The starting design is a nanobody of 122 residues, directed against a VapC family toxin from a type II toxin-antitoxin system of the Rhizobium/Agrobacterium group.

Target sequence: MRRIVVDTNVFVRALVKEASEHGRIAEALLSSATLVVTPTVLLEGEWVMRGIMKISRQTINQLLSAALEISAFEFEQHTSVAVAVRAHAAGMDFADALHVSLTAADETFLTFDKGLVKLAQKHMNSVSVELAS

Starting design: QVQLVESGGGLVQAGGSLRLSCAASGLTFSISFLGWFRQAPGKEREFVAAIGILGSTDYADSVKGRFTISRDNSKNTQYLQMNSLKPEDTAVYYCAASKVAGGRHESSYDYWGQGTQVTVSS

Predicted complex (target, then binder):
């Protein structure tokens, strides 16, 4: 199966299922290739869905959760992405969850955001997160 | 164990209307691409209508302007409103759903109902 790295627009059209010309192109692509999704495309895609397309966080979470189980999508850093999607389901901002999730076991994520520290300690307690001070 | 169940079929005079319903269990329609297909005796199953998660719609030319697809996510149900029915609309109508982007081809859909008969008499 051909592996194709996709840009944000292709990713979002493949994920958000619409009855349009771009939706039909995405359908054909998903049946013939594995779509490789980089963390930067995933990050931008969530913003496009939330900020531009006005899709609710619950729906975005359900779409991403389903996509993680579909073989036509290959998410780079899959384990980290899955942790981020779970934290997002628990109420955490997706960008924050994704950034934190990419932190290795021997690394610490540093931030000026006190709210992020509190949420990450609650929902992503396997990752070391500290307040910059 | 996804199950799609159609209802609302029956016998109707030409020019009449019917509303088909399809309820789902085991699948969340709000994130699914939904469709309707039909199959007349001795013919291949053909595309009728589809609706995306944001409400975009697509219709076969033969039904455009007469049929309307819609969904009610709170009831996990989709509908096909069929107006100005013609004898050529006589068929078994199938509800379909896809977890990925769907389309006009039946191969694009993962889940299918058992079908409901619509008969339009002259």
């Amino acid at each position: 199966m051909r592996r194709i790295v996709v840009d944000t627009n292709v990713f979002v059209r493949a994920l958000v299922k619409e009855a349009s010309e771009h939706g039909r192109i995405a359908e054909a692509l998903l049946s013939s290739a594995t779509l490789v999704v980089t963390p930067t495309v995933l990050l931008e895609g969530e913003w496009v869905m939330r900020g531009i397309m006005k899709i609710s966080r619950q729906t975005i979470n359900q779409l991403l959760s389903a996509a993680l189980e579909i073989s036509a999508f290959e998410f780079e850093q899959h384990t980290s992405v899955a942790v981020a999607v779970r934290a997002h389901a628990a109420g955490m901002d997706f960008a924050d969850a994704l950034h934190v999730s990419l932190t290795a076991a021997d690394e610490t994520f540093l931030t000026f955001d006190k709210g992020l520290v509190k949420l990450a300690q609650k929902h992503m307690n396997s990752v070391s997160v500290e307040l910059a001070s | 164990q996804v199950q799609l169940v159609e209802s609302g079929g029956g016998l109707v005079q030409a020019g009449g209307s019917l509303r088909l319903s399809c309820a789902a269990s085991g699948l969340t329609f709000s994130i699914s691409f939904l469709g309707w297909f039909r199959q007349a005796p001795g013919k291949e199953r053909e595309f009728v209508a589809a609706i995306g998660i944001l409400g975009s719609t697509d219709y076969a030319d033969s039904v455009k302007g007469r049929f309307t697809i819609s969904r009610d996510n709170s009831k996990n149900t989709q509908y096909l409103q069929m107006n100005s029915l013609k004898p050529e609309d006589t068929a078994v109508y199938y509800c379909a759903a896809s977890k990925v982007a769907g389309g006009r081809h039946e191969s694009s859909y993962d889940y299918w109902g058992q079908g409901t008969q619509v008969t339009v008499s002259s």

Numbering runs sequentially along each chain and follows no antibody scheme. All structures and binding outcomes here are computed predictions, with no affinity measurements behind them.

The binder sits over a target loop spanning V16 to S20 and the helices around it. In CDR2, I53 and L54 lie against target V16, with I53 also reaching L63 and L54 reaching I55. Binder S56 hydrogen bonds to target E18 and A19, and binder D58 forms a salt bridge with R24. From CDR1, I31 meets target Q62 and L63, while F33 covers the loop. In CDR3, V100 rests on target L30 and I70, and G103 and S108 hydrogen bond to E27. Each variant is compared with the parent sequence, the best design up to that point.

The first variant changes G to H at position 102 and S to N at position 108, both in CDR3, and is predicted to be a weaker binder than the parent sequence. The histidine gains contact with target G23 and E27, including a hydrogen bond to the G23 backbone. The longer asparagine, however, loses the hydrogen bond that serine makes to E27. That loss may outweigh the gain, or position 102 may need glycine's flexibility. Neither mutation is kept.

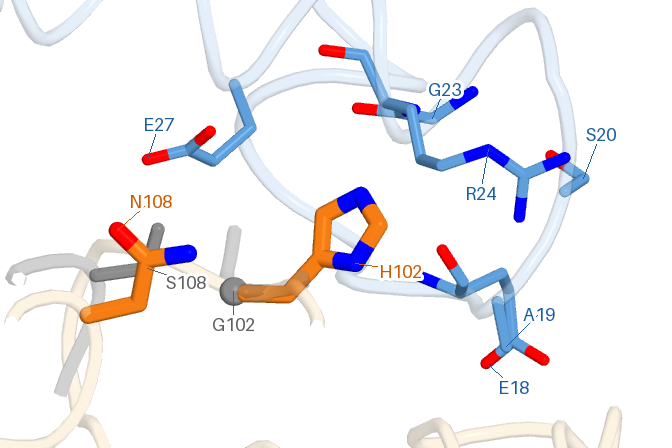
Binder mutations G102H and S108N near target G23, R24 and E27, with old side chains gray, new ones orange and target residues blue. Each close-up shows one of several predicted models, with close polar atoms joined by dashes; the discussion ignores those that don't recur across predictions.

Next come S to T at position 30, T to V at position 57 and G to Y at position 103. Their predicted effect is to improve binding. In CDR1, T30 hydrogen bonds to target Q62, which serine only grazes, while position 57 stays marginal to target A19. Y103 retains glycine's backbone hydrogen bond to E27 and adds a ring against target A19, S20, R24 and E27. That added surface is a plausible source of the gain, though it is not tested alone. All three mutations enter the parent sequence.

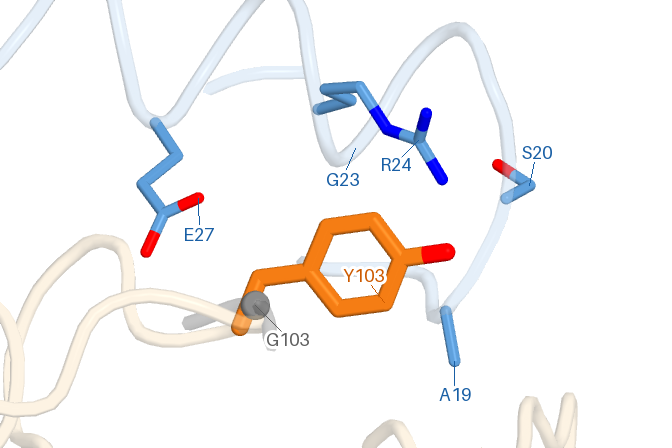
Binder mutation G103Y beside target A19, S20, R24 and E27.

Changing F to L at position 33 and A to Y at position 101 likely makes the binder tighter. Leucine keeps the contacts with target K17 and E18 but gives up A19. Alanine at 101 touches only target L30 in this parent, whereas tyrosine also reaches A14, K17, G23, A26 and E27 and hydrogen bonds to the E18 backbone. It appears to fill the space between loop and helix, and the pair comes out ahead even though binder K99 loses its backbone hydrogen bond to K17. Both are carried forward.

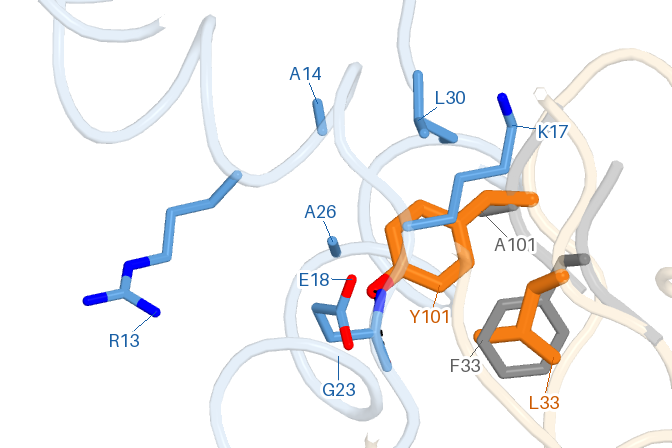
Binder mutations A101Y and F33L among target A14, K17, E18, A26 and L30.

The variant with T to Y at position 30 is a stronger predicted binder than the parent sequence. By this stage the threonine only brushes target T59 and Q62. Tyrosine lies along Q58, T59 and Q62 on that helix and hydrogen bonds to Q58. As the sole mutation it earns the credit, probably because a long aromatic side chain with a polar tip suits this polar surface. Y30 joins the parent sequence.

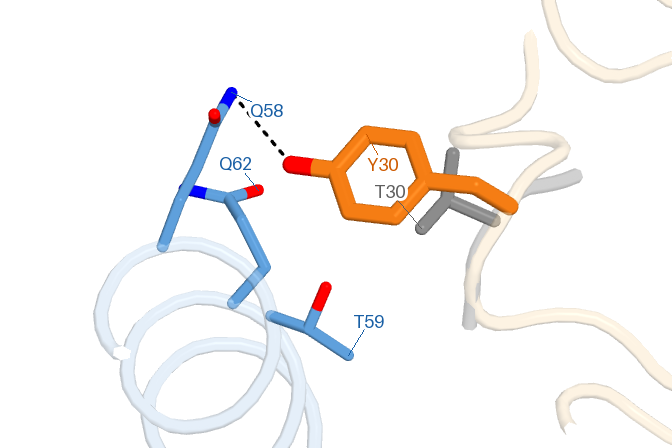
Binder mutation T30Y against target Q58, T59 and Q62.

Replacing S with A at position 56 and Y with H at position 103 sharply reduces predicted binding. Alanine has no hydroxyl, and the side-chain hydrogen bonds to target E18 and the A19 backbone disappear. Histidine keeps the backbone bond to E27 but covers less of the helix and loses tyrosine's hydrogen bond to the S20 backbone. Small gains at binder G55 and D58 come with losses at V100 and Y101. Either missing hydroxyl could matter, and the parent sequence stands.

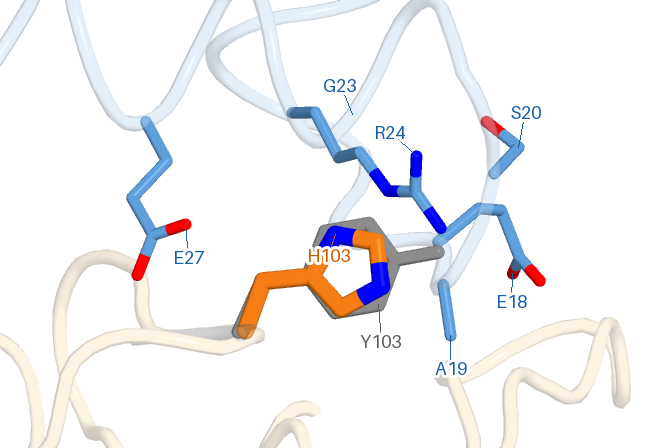
Binder mutation Y103H beside target A19, S20, R24 and E27.

Together, Y to H at position 30, L to I at position 54 and Y to V at position 101 likely make a much looser binder. H30 hydrogen bonds to target Q62 but no longer reaches Q58. I54 loses target V16 and its backbone bond to E18, and binder I53 and S56 lose their backbone bonds to E18 too. V101 retains only K17 and E27 from tyrosine's broad footprint. With all three CDRs giving up contacts, the blame cannot be apportioned, and none of the mutations is kept.

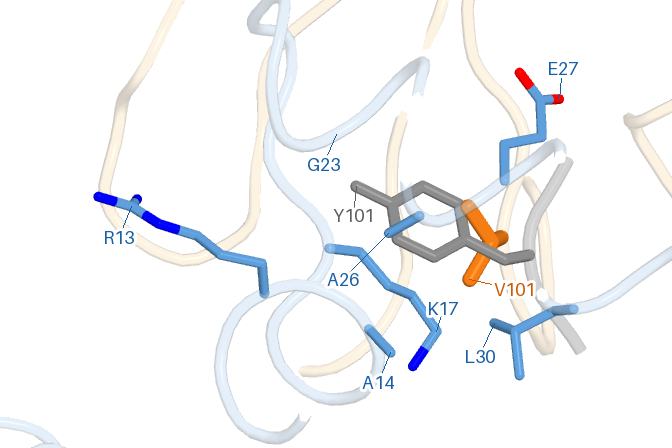
Binder mutation Y101V among target A14, K17, A26, E27 and L30.

A variant with T to L at position 28 and G to Y at position 52 is predicted to bind far more weakly than the parent sequence. It has no reliable modelled placement, so its contacts are unknown. In the parent, T28 is peripheral to target Q62, and G52 sits just off K17, E18 and A19. A ring at 52 may crowd that loop. The variant is dropped.

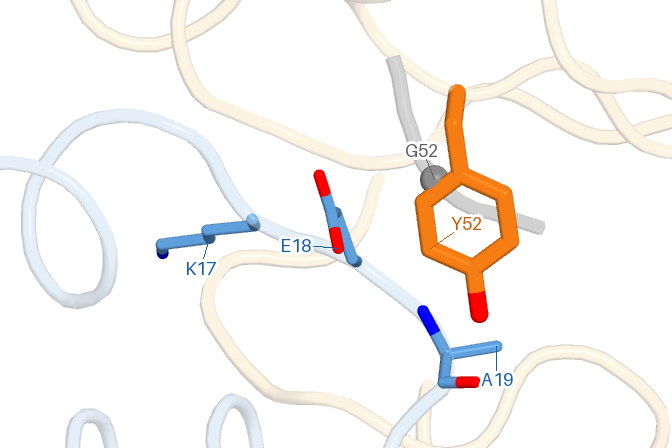
Binder mutation G52Y next to target K17, E18 and A19.

The computed effect of Y to H at position 30 with D to Q at position 58 is a large drop in binding. Histidine again trades the hydrogen bond to target Q58 for one to Q62 and covers less of the helix. The binder's new, neutral glutamine touches target A19 but cannot replace aspartate's salt bridge with R24. Both losses are credible causes, and the parent sequence is unchanged.

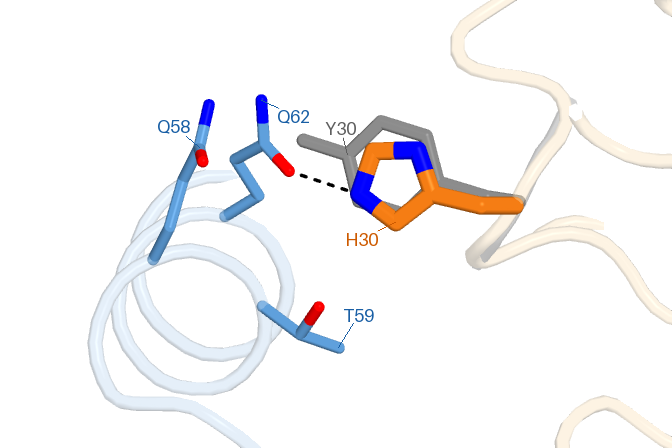
Binder mutation Y30H against target Q58, T59 and Q62.

Mutating V to Q at position 100 and H to T at position 105 likely loosens binding greatly. The polar glutamine leaves the hydrophobic patch at target L30 and I70. Threonine loses the backbone hydrogen bond and close contact that H105 has in the parent with target E27. Binder Y103 and R104 also lose some hold on E27, suggesting a wider shift in CDR3, although K99 regains its bond to K17. Neither mutation is retained.

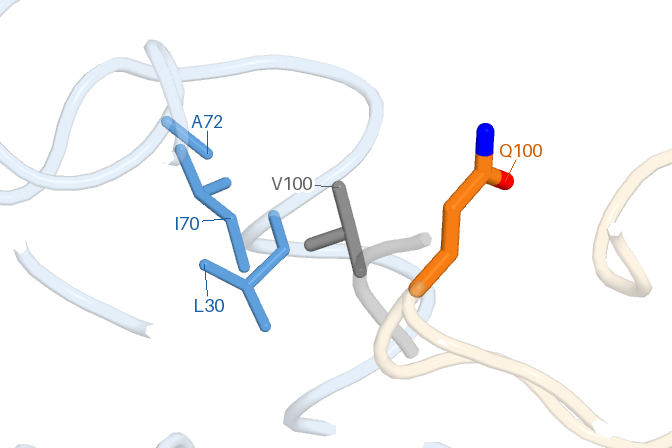
Binder mutation V100Q near target L30, I70 and A72.

The CDR2 variant with L to A at position 54, S to G at position 56 and V to P at position 57 is a far weaker binder by prediction. No dependable complex emerges. Judging from the parent, alanine would remove most of leucine's contact with target V16 and I55, glycine would remove the hydroxyl serving E18 and A19, and proline could distort the backbone. The parent sequence stays.

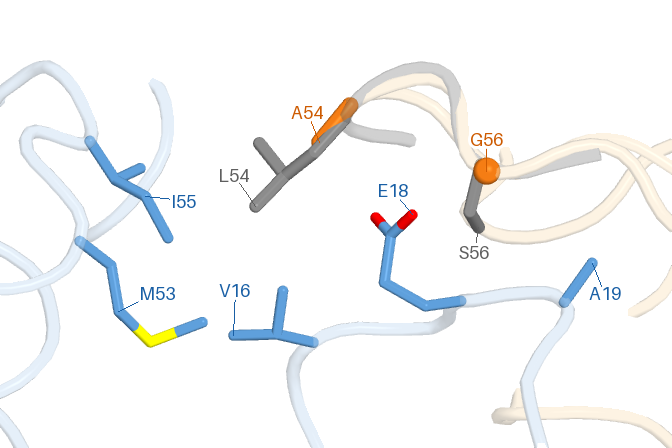
Binder mutations L54A and S56G laid onto the parent's pose near target V16, E18, A19 and I55.

Introducing Y to N at position 30, S to N at position 56 and Y to L at position 103 greatly reduces predicted binding. The resulting pose is too uncertain to read. The mutations remove the rings lying against target Q58 to Q62 and A19 to E27, and put a larger amide where serine fits closely against E18. Any of these could contribute, and none is adopted.

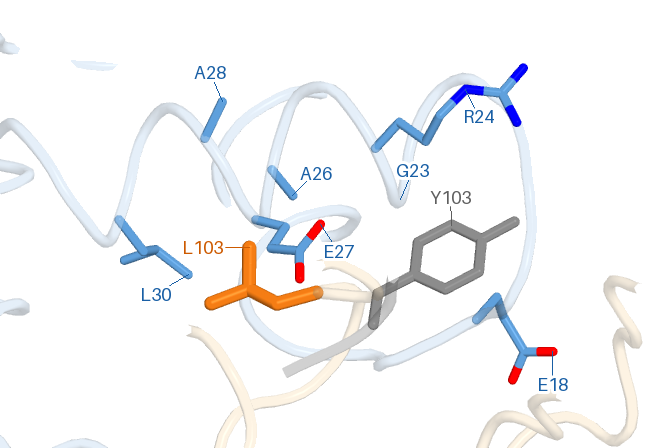
Binder mutation Y103L laid onto the parent's pose near target G23, R24 and E27.

On its own, L to N at position 54 likely makes the binder much looser. It too yields no trustworthy pose, but here one mutation is responsible. Asparagine is close to leucine in size yet polar, so the hydrophobic contact with target V16 and I55 is probably essential. Leucine stays.

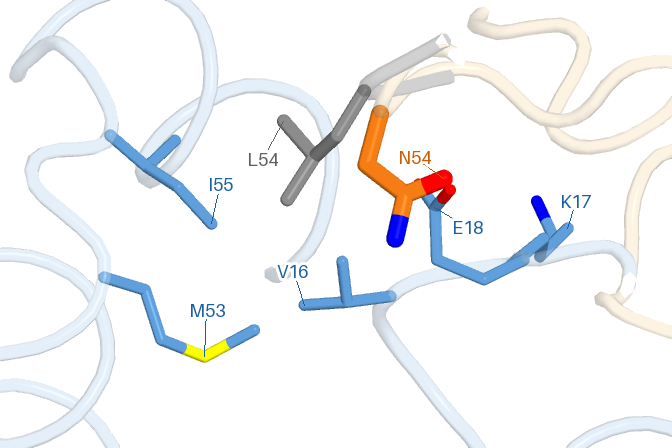
Binder mutation L54N laid onto the parent's pose near target V16, E18 and I55.

The variant carrying I to E at position 53 and H to Y at position 105 is predicted to be far weaker than the parent sequence. Its placement is unresolved. Glutamate would bring a charge against hydrophobic target V16 and L63, close to acidic E18, while tyrosine might disturb the CDR3 contact with E27. Both are discarded.

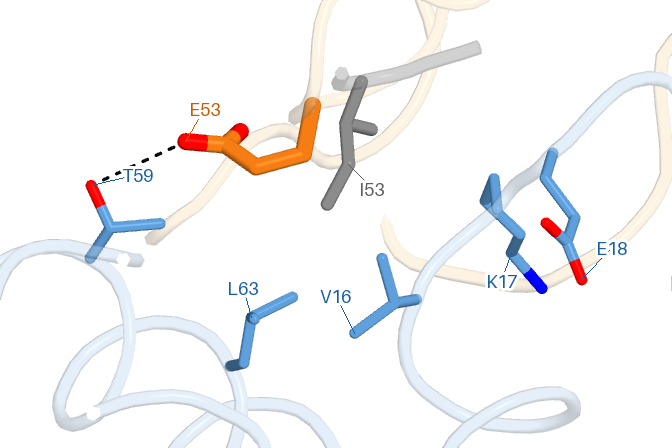
Binder mutation I53E near target V16, E18 and L63.

Pairing G to R at position 52 with I to E at position 53 also cuts predicted binding severely. Again there are no reliable contacts to inspect. Arginine might seem a partner for target E18, but it adds bulk beside the stretch where binder I53 bonds backbone to backbone with K17. The glutamate remains a suspect as well, and the parent sequence is retained.

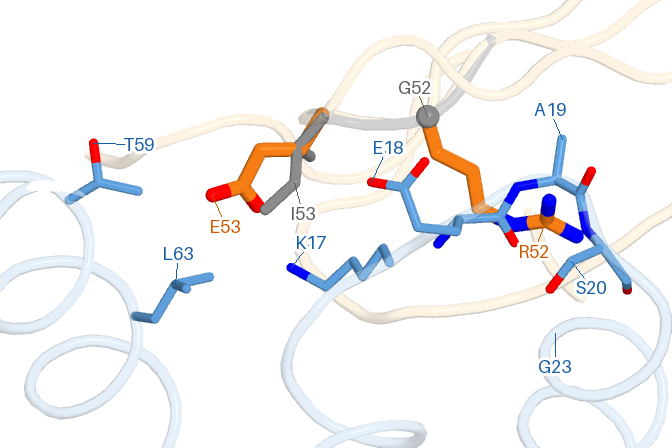
Binder mutations G52R and I53E laid onto the parent's pose near target K17, E18, A19 and L63.

Changing I to L at position 53, L to I at position 54 and R to G at position 104 likely gives a much looser binder. The model cannot settle on a pose. The CDR2 swaps preserve hydrophobicity but alter the branching presented to target V16, I55 and L63. Glycine removes a positive charge near target R24, but also removes arginine's contact with it and makes CDR3 more flexible. The cause stays open, and the variant is set aside.

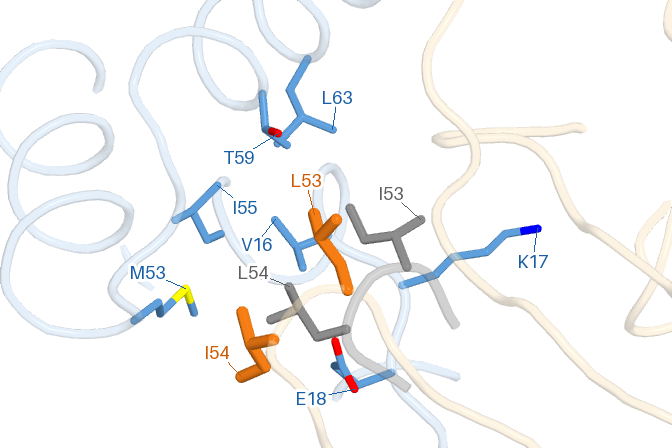
Binder mutations I53L and L54I near target V16, I55 and L63.

A variant with A to D at position 50, I to Y at position 53 and S to F at position 56 is computed to bind far more weakly. With no credible pose, explanation rests on the parent. Aspartate would add a charge near target A19, tyrosine may be too large for the site at V16 and L63, and phenylalanine cannot supply serine's side-chain hydrogen bonds. None is kept.

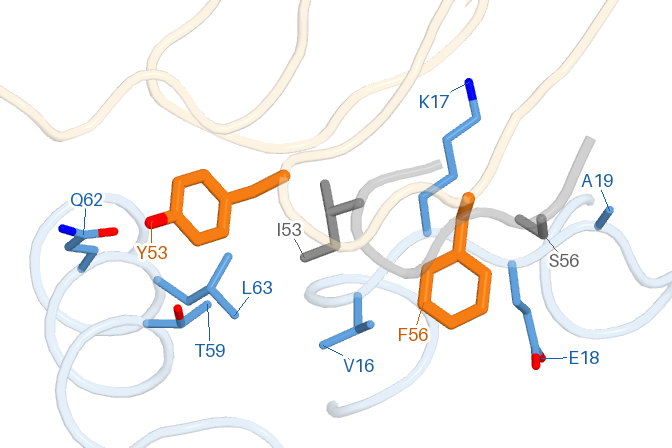
Binder mutations I53Y and S56F near target V16, E18, A19 and L63.

The best design overall is the parent sequence established by T to Y at position 30. It differs from the start by Y30, L33, V57, Y101 and Y103, has a confidently modelled interface, and is predicted to bind far better.

Final design: QVQLVESGGGLVQAGGSLRLSCAASGLTFYISLLGWFRQAPGKEREFVAAIGILGSVDYADSVKGRFTISRDNSKNTQYLQMNSLKPEDTAVYYCAASKVYGYRHESSYDYWGQGTQVTVSS

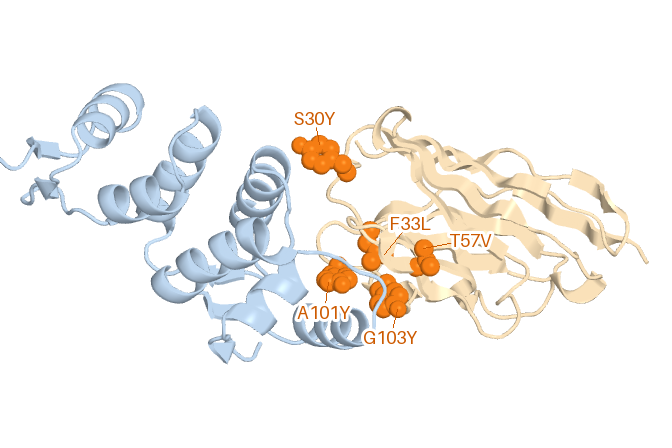
The whole final complex, with the target pale blue, the binder pale orange and side chains that differ from the start as orange spheres.

The predictions favor a binder that grips the target's V16 to S20 loop with an intact CDR2: hydrophobic I53 and L54 against target V16, I55 and L63, a small hydroxyl at 56 for E18 and A19, and an acid at 58 for R24. Around this core they favor tyrosines at 30 for target Q58 to Q62, at 101 between loop and helix, and at 103 along A19 to E27. Binder I31 and L33 support the loop contact, V100 covers target L30 and I70, and the backbone of 103 to 105 joins S108 in holding E27.

The predictions disfavor a polar residue at 54. Less certainly, since these mutations come only in combinations, they argue against bulk at 52, charge or altered shape at 53, replacing S56, D58 or S108, polarity at 100, and shrinking any of the three tyrosines.